Antibody replacements against an NAD(P)H-dependent oxidoreductase

The starting design is an antibody Fv modelled against a mostly looped surface of its target, an NAD(P)H-dependent oxidoreductase from an Actinomycetota bacterium. All structures and binding effects here are inferred by computation rather than observed.

Target: MSLPTFLTVSGSLRAGSFNTAILEHFAQFASGKGDVVRTNAVGQLPLYNQDLDTDTPPAAVATARAEIAASDFVVVATPEYNYGIPGPLKNWFDWMSRPYGAHVFLGKKVFIIGSAPSPRGGKNAVEYLRLGFTAIQAVVVGDEVLLPNIHETLNATQSGDDATLTALFAHILESCQ

Starting design, with each chain numbered sequentially: VH: EVQLVESGGGLVKPGGSLKLSCTASGFTFSDHAMSWVRQTPEKRLEWVAFILMNGKRKYYPDTVKGRFTISRDNAENTLYLQMSSLKSEDTAIYYCARHSYDSLRYWGLGTTLTVSS VL: DIQMTQSPSSLSASLGGRVTITCKASQDIYRNLAWYQHKPGKGPRLLIHYAFELAPGIPSRFSGSGSGRDYSFSISNLEPEDVATYYCLQLLFPRSFGAGTKLELK

Here is the predicted structure of the unmutated complex.
């Protein structure tokens, strides 16, 4: 029996992103329990434009859809920019939700993590994504996860053995079954 | 030009089985989700099965769940519908249809299944 | 599941005239609605998507409108080739069709 496949998606494109680091730690934790594949698609997509949304989508869009379709679970970690999700992540969501009613997220289990160096931990971004994925008929699994002041957690846990992160990763695996 | 060609229809007794095929050409088959839709003798259109582009996700209405299996072979550009435990209510013209950005744009001409004693 | 109520079941009209067909959804479908023409021996033909947008190659005498639960489809300047059965389809999952409207010319 093959291991479940997790596609991890970071909402931040910048080098040294805390959201990317959390997903890398999850991949390490899940070793031997699931196959974790990190997508680079979020920064590669053209801006969504209905003129481009045809039967022959841009190649980067088709590739990104194939990654989601092949995965068993999707794990999204996002910061909050201006009370919302980052522009590139929104653009990825817009493309991946098409065509409506027949897209790759139909019935797909998605786990969402808010992670920011702020006291709120990305609450508005997480609420948006939980609502958005539900509205396109994905299955949002697990509890609402907000990781406030993540820079303090990650800087303090250079060995990667923070109890909060370990509990989160176990929760992801339990929720994605 | 996009073409969808159904085959495999025929006359079957109640309780019987039949497998329909749909050969696709003129587009990248593996990029598109597909459906089977049937037209009953009463001229109603009913969605029958859905399959995602890579074949991993399949959906059925309760009327056929457990009796019908949709599948695809992306290397052969072919969609299938395996039907078993057929009932008279399954008598219909069966269409292969492709999901497009705007709806179910492309349809075949259909293949007819008759379930009769 | 979303039920689509299509009216009328049949109608008859004169060449050059105008007809209107309606579909009502059991819940808001946010304009995710398509209209199809179906003639015997052929597959259904997409006329309108997103409630009001003409599919490529469809003449402007076909039109659609609506929002929420309530949608309308019209044909103006009726031609003999418009004799067909017309269906709405809602595009949320699971998809469902209206019962159809048979159009005949007087």
């Amino acid at each position: 029996m093959s291991l479940p496949t997790f596609l991890t998606v970071s909402g931040s494109l910048r080098a040294g992103s805390f959201n990317t680091a959390i997903l890398e730690h999850f991949a390490q934790f899940a070793s031997g329990k699931g196959d974790v594949v990190r997508t680079n698609a979020v920064g590669q997509l053209p801006l969504y434009n209905q003129d481009l949304d045809t039967d022959t989508p841009p190649a980067a869009v088709a590739t990104a859809r194939a990654e989601i379709a092949a995965s068993d679970f999707v794990v999204v970690a996002t910061p909050e920019y201006n009370y919302g999700i980052p522009g590139p992540l929104k653009n990825w969501f817009d493309w991946m939700s098409r065509p409506y009613g027949a897209h790759v997220f139909l019935g797909k289990k998605v786990f969402i993590i808010g992670s920011a160096p702020s006291p709120r931990g990305g609450k508005n971004a997480v609420e948006y994504l939980r609502l958005g994925f539900t509205a396109i008929q994905a299955v949002v699994v697990g509890d609402e996860v907000l990781l406030p002041n993540i820079h303090e957690t990650l800087n303090a846990t250079q060995s990667g053995d923070d109890a909060t992160l370990t509990a989160l990763f176990a929760h992801i695996l339990e929720s994605c079954q | 030009e996009v073409q969808l060609v159904e085959s495999g229809g025929g006359l079957v007794k109640p309780g019987g089985s039949l497998k329909l095929s749909c050969t696709a050409s003129g587009f990248t088959f593996s990029d598109h989700a597909m459906s089977w839709v049937r037209q009953t003798p009463e001229k109603r259109l009913e969605w029958v099965a859905f399959i995602l582009m890579n074949g991993k996700r399949k959906y059925y209405p309760d009327t056929v769940k457990g009796r019908f299996t949709i599948s695809r072979d992306n290397a052969e550009n072919t969609l299938y519908l395996q039907m078993s435990s057929l009932k008279s209510e399954d008598t219909a013209i069966y269409y292969c249809a492709r999901h497009s950005y705007d709806s179910l744009r492309y349809w075949g001409l259909g293949t007819t299944l008759t379930v009769s004693s | 599941d979303i039920q689509m109520t299509q009216s009328p079941s049949s109608l008859s009209a004169s060449l050059g005239g105008r007809v209107t067909i309606t579909c009502k959804a059991s819940q808001d479908i946010y304009r995710n609605l398509a209209w199809y023409q179906h003639k015997p021996g052929k597959g259904p033909r997409l006329l309108i998507h997103y409630a009001f947008e003409l599919a490529p190659g469809i003449p402007s005498r076909f039109s659609g409108s609506g929002s929420g639960r309530d949608y309308s489809f019209s044909i103006s300047n009726l031609e003999p080739e418009d004799v067909a059965t017309y269906y709405c389809l809602q595009l949320l999952f699971p998809r469902s069709f209206g019962a159809g409207t048979k159009l005949e010319l007087k």

Heavy CDR-H2 lies across target Ala69, Ala70 and the loop from Ala102 to Lys108, while CDR-H3 meets target Asp53 to Asp55. The light chain touches target Tyr100, Gly101, Leu106 and Gln137. Each variant is built on and compared with the reference, the best design so far.

1. Does affinity rise or fall with isoleucine in place of heavy Leu52, tyrosine in place of heavy Ser100 and tryptophan in place of light Leu91? It is predicted to fall sharply. In the reference, Leu52 rests on target Ala69, Ser100 hydrogen-bonds to target Asp55, and Leu91 grazes target Tyr100 and Gly101. The larger rings may crowd the interface, but no reliable pose emerges to show the cause.

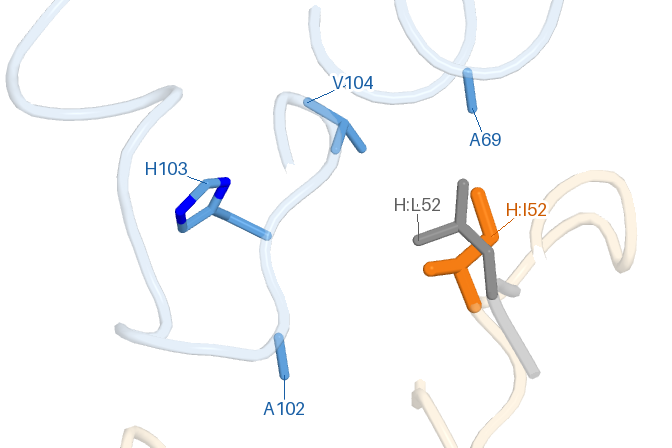
Isoleucine in place of heavy Leu52, overlaid on the reference pose near target Ala69 and Ala102 to Val104, with the old side chain gray, the new one orange and target residues blue. The close-ups each come from a single predicted structure, whose polar contacts are dashed; the text goes by what most predictions agree on, which may be fewer bonds.

2. Would glutamate in place of light Asn32 hurt the grip on the target? No, it is predicted to improve it. Both residues of this CDR-L1 position lie against target Tyr100, so the contacts alone do not explain the gain. The negative charge may suit nearby target Arg98. This variant becomes the reference.

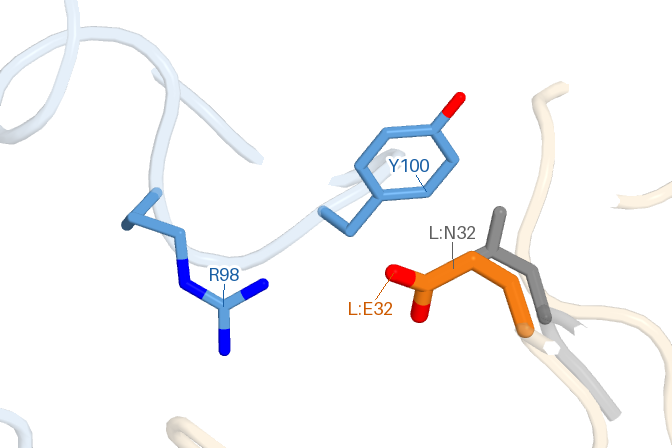
Glutamate in place of light Asn32, with target Arg98 and Tyr100.

3. How do tryptophan in place of heavy Lys56, methionine in place of heavy His99 and isoleucine in place of light Phe93 compare with the reference? They lose much predicted affinity. Lys56 normally hydrogen-bonds to the backbone of target Ala70, His99 touches target Ala102, and Phe93 covers target Leu106. The variant's placement is too uncertain to single out a replacement.

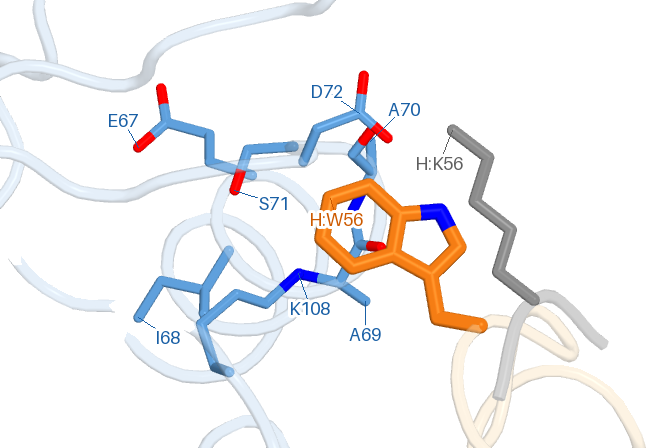
Tryptophan in place of heavy Lys56, overlaid on the reference pose near target Ala69, Ala70 and Lys108.

4. What affinity change is expected from lysine in place of heavy Ser100 and asparagines in place of heavy Tyr101 and Tyr106? A large decrease. All three original CDR-H3 residues reach target Asp55, Tyr106 only faintly, and Tyr101 also lies along target Asp53 and Thr54. Lysine might seem suited to this acidic loop, but the combination yields no dependable pose.

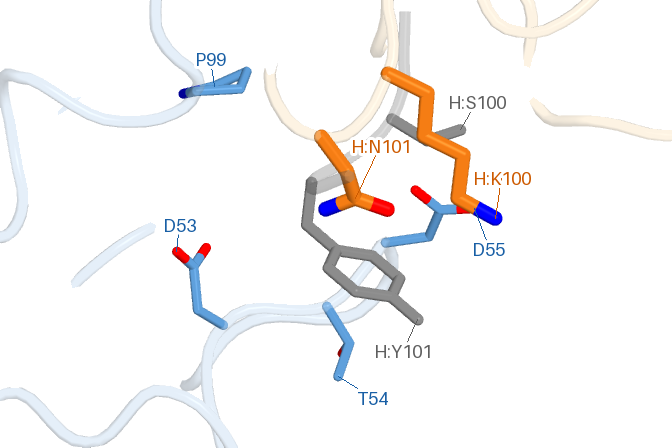
Lysine and asparagine in place of heavy Ser100 and Tyr101, with target Asp53 to Asp55 and Pro99.

5. Do isoleucine in place of heavy Arg98, methionine in place of heavy Ser100 and glycine in place of heavy Tyr101 improve or spoil binding? Neither, in the prediction. The salt bridge from heavy Arg98 to target Asp55 disappears, Met100 leans on that aspartate instead of hydrogen-bonding, and Gly101 makes little contact. Compensation may come from heavy Asp102 pairing with target Arg98 and heavy Tyr106 bonding to target Asp55. The reference stays.

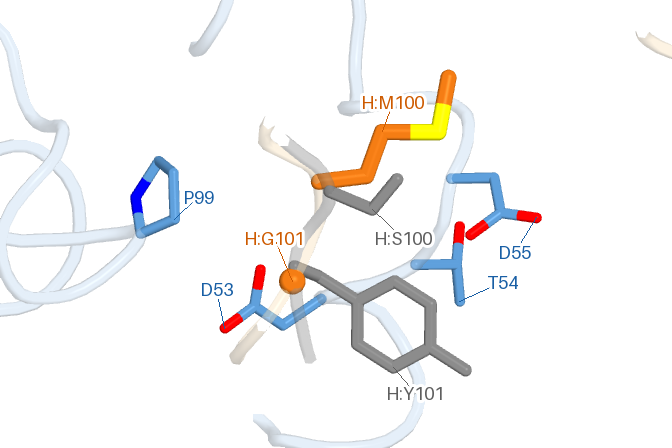
Methionine and glycine in place of heavy Ser100 and Tyr101, with target Asp53 to Asp55 and Pro99.

6. Does arginine in place of light Leu92 reduce affinity? No, predicted affinity increases. Leucine sits against target Tyr100, whereas the longer arginine in CDR-L3 hydrogen-bonds to the backbone of target Ala135 and lies along target Gln137. Light Tyr50 now contacts target Tyr100, so the binder seems to gain an anchor while keeping that ring covered. This becomes the reference.

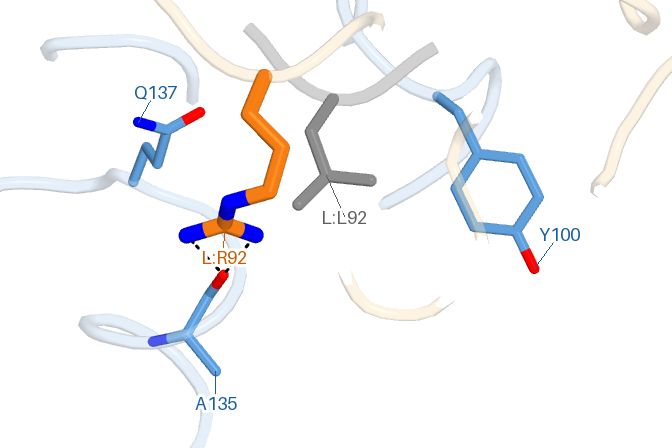
Arginine in place of light Leu92, with target Tyr100, Ala135 and Gln137.

7. Is affinity gained or lost with isoleucine in place of heavy Phe50, leucine in place of heavy Lys56 and tryptophan in place of light Phe93? The model shows a large loss. Trp93 keeps the old contacts, but Ile50 leaves target Ala102 and Leu106, and Leu56 cannot hydrogen-bond to target Ala70. Heavy Leu52 and Met53 also lose their contacts. A loosened CDR-H2 probably outweighs small gains at heavy His32 and light Arg95.

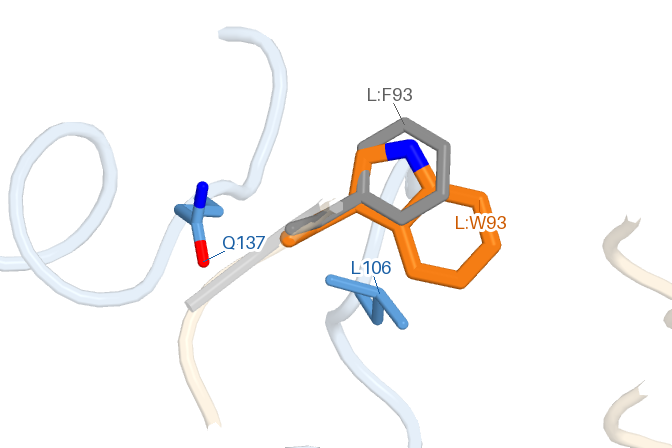
Tryptophan in place of light Phe93, with target Leu106 and Gln137.

8. Would asparagine in place of heavy Arg57 hurt the grip? Yes, it is expected to weaken binding. Although close to the like charge of target Lys108, the arginine hydrogen-bonds to the backbone of target Leu106 and Gly107. The shorter asparagine only brushes target Ala69, and heavy Lys56 loses its bond to target Ala70. Those bonds apparently matter more than the repulsion.

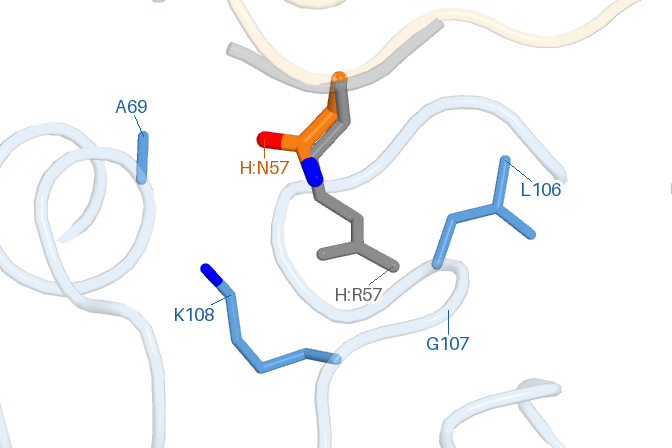
Asparagine in place of heavy Arg57, with target Ala69 and Leu106 to Lys108.

9. Compared with the reference, does phenylalanine in place of heavy Tyr101 gain or lose affinity? Neither; computed affinity is conserved. The ring still lies along target Asp53 to Asp55, though the residue's backbone bonds to target Asp55 and Arg98 drop out. The hydroxyl seems dispensable, but the reference keeps tyrosine.

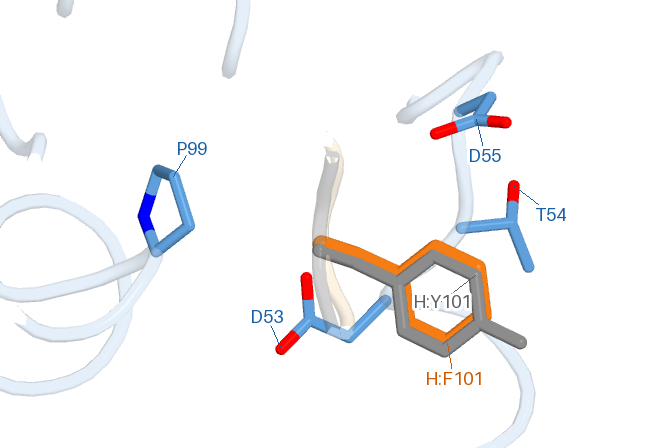
Phenylalanine in place of heavy Tyr101, with target Asp53 to Asp55 and Pro99.

10. What is expected of tryptophan in place of heavy Phe50, valine in place of heavy Leu52 and tyrosine in place of heavy Lys56? A large drop in affinity. Trp50 still covers target Ala102 and Leu106, but Val52 hardly reaches target Ala69, and Tyr56 finds no stable partner. Heavy Met53 picks up target Ala69, apparently without making up for the weakened hold on that helix end.

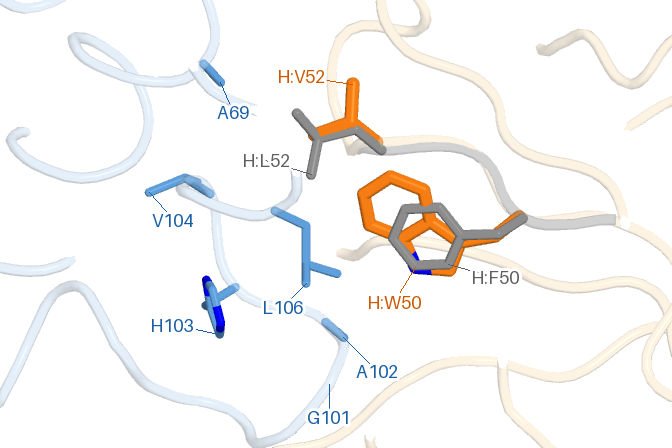
Tryptophan and valine in place of heavy Phe50 and Leu52, with target Ala69, Gly101 to Val104 and Leu106.

11. Does isoleucine in place of light Phe93, on its own, improve or spoil binding? It is predicted to do neither. Isoleucine keeps the hydrophobic contact with target Leu106, and its backbone still bonds to target Gln137. This suggests the heavy replacements drove the loss in variant 3. The reference is unchanged.

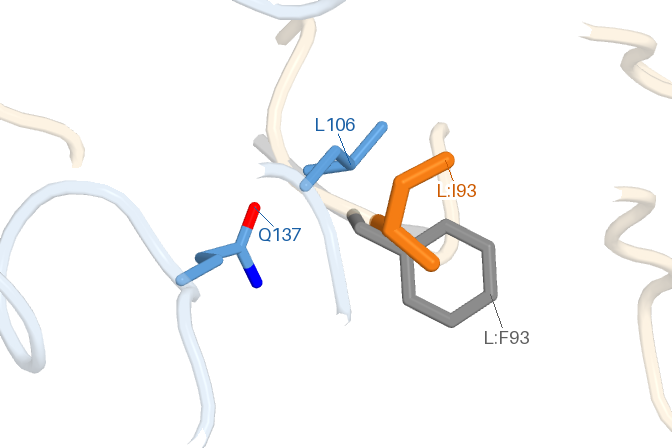
Isoleucine in place of light Phe93, with target Leu106 and Gln137.

12. Does leucine in place of light Phe93 reduce affinity? No, modelled affinity seems steady, and the reference stays. The same contacts with target Leu106 and Gln137 persist, so a nonpolar side chain appears sufficient, with or without a ring.

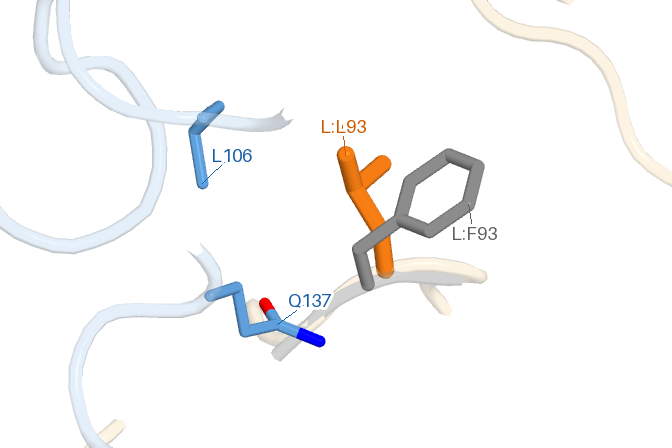
Leucine in place of light Phe93, with target Leu106 and Gln137.

13. Does proline in place of heavy Ala33 gain or lose affinity? Neither; the prediction hardly moves. Both residues at this CDR-H1 position merely skim target Ala102, and the stiffer proline adds no contact. The reference keeps alanine.

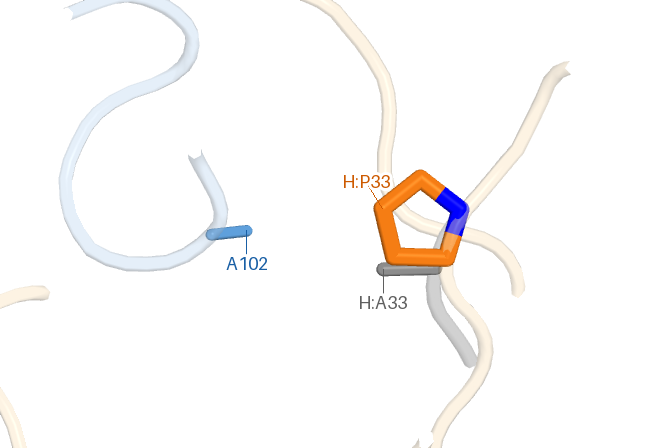
Proline in place of heavy Ala33, with target Ala102.

14. Would phenylalanine in place of heavy His32, isoleucine in place of light Phe93 and lysine in place of light Arg95 hurt the grip? No, they are predicted to improve it. Each preserves its predecessor's contacts: Phe32 with target Asp55, Ile93 with target Leu106 and Gln137, and Lys95 with the backbone of target Gly101. Heavy Tyr59 adds a hydrogen bond to the backbone of target Gly107, which may help. Ile93 alone was neutral, and neither other replacement is isolated. All three enter the reference.

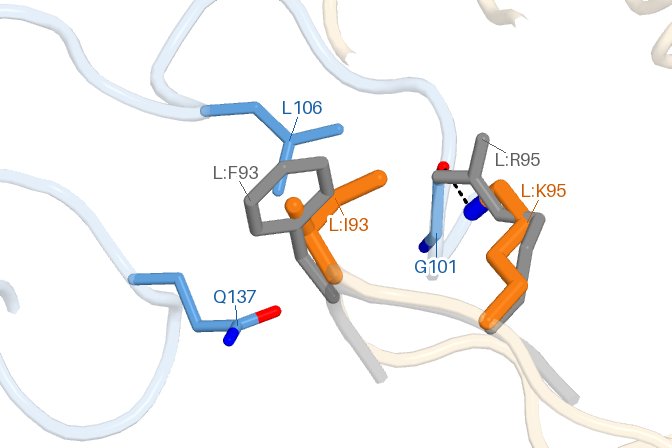
Isoleucine and lysine in place of light Phe93 and Arg95, with target Gly101, Leu106 and Gln137.

15. How does arginine in place of light Glu32 compare with the reference? It loses predicted affinity. It still touches target Tyr100 but brings positive charge close to target Arg98. The backbones of heavy Tyr101 and light Tyr50 lose their bonds to the target, while heavy Asp102 and light Arg92 gain polar contacts. Together with variant 2, this suggests a preference for negative charge here. Glutamate stays.

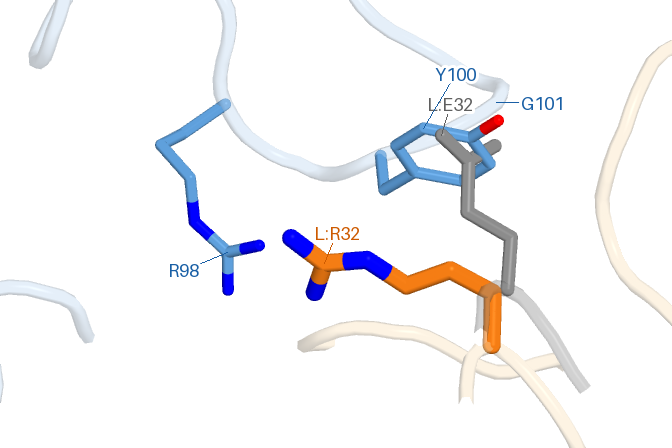
Arginine in place of light Glu32, with target Arg98, Tyr100 and Gly101.

The best design overall is variant 14, carrying heavy Phe32 and light Glu32, Arg92, Ile93 and Lys95. It has a confidently modelled interface and is predicted to bind far better than the start.

Final design: VH: EVQLVESGGGLVKPGGSLKLSCTASGFTFSDFAMSWVRQTPEKRLEWVAFILMNGKRKYYPDTVKGRFTISRDNAENTLYLQMSSLKSEDTAIYYCARHSYDSLRYWGLGTTLTVSS VL: DIQMTQSPSSLSASLGGRVTITCKASQDIYRELAWYQHKPGKGPRLLIHYAFELAPGIPSRFSGSGSGRDYSFSISNLEPEDVATYYCLQLRIPKSFGAGTKLELK

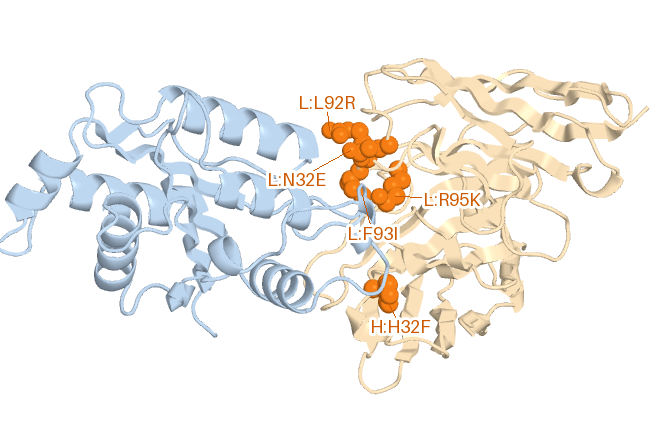
The whole final complex, with the target pale blue, the binder pale orange and side chains that differ from the start as orange spheres.

Against this target, the predictions favor an acidic residue at light 32, near target Arg98, and a long hydrogen-bond donor at light 92, reaching target Ala135. Light Glu32, His49, Tyr50 and Leu91 surround target Tyr100, and light Lys95 holds the backbone of target Gly101. At light 93, phenylalanine, isoleucine and leucine all serve against target Leu106. Heavy Phe32, Arg98 and Tyr101 meet the target's acidic loop, where some rearrangement is tolerated.

The predictions also favor preserving CDR-H2: Phe50 and Leu52 for nonpolar contact, and Asn54, Lys56, Arg57 and Tyr59 for their reach to the target backbone. They argue against arginine at light 32 and asparagine at heavy 57. Hydrophobic or aromatic replacements for heavy Lys56 also look risky, since every variant carrying one fares far worse, although none tests it alone.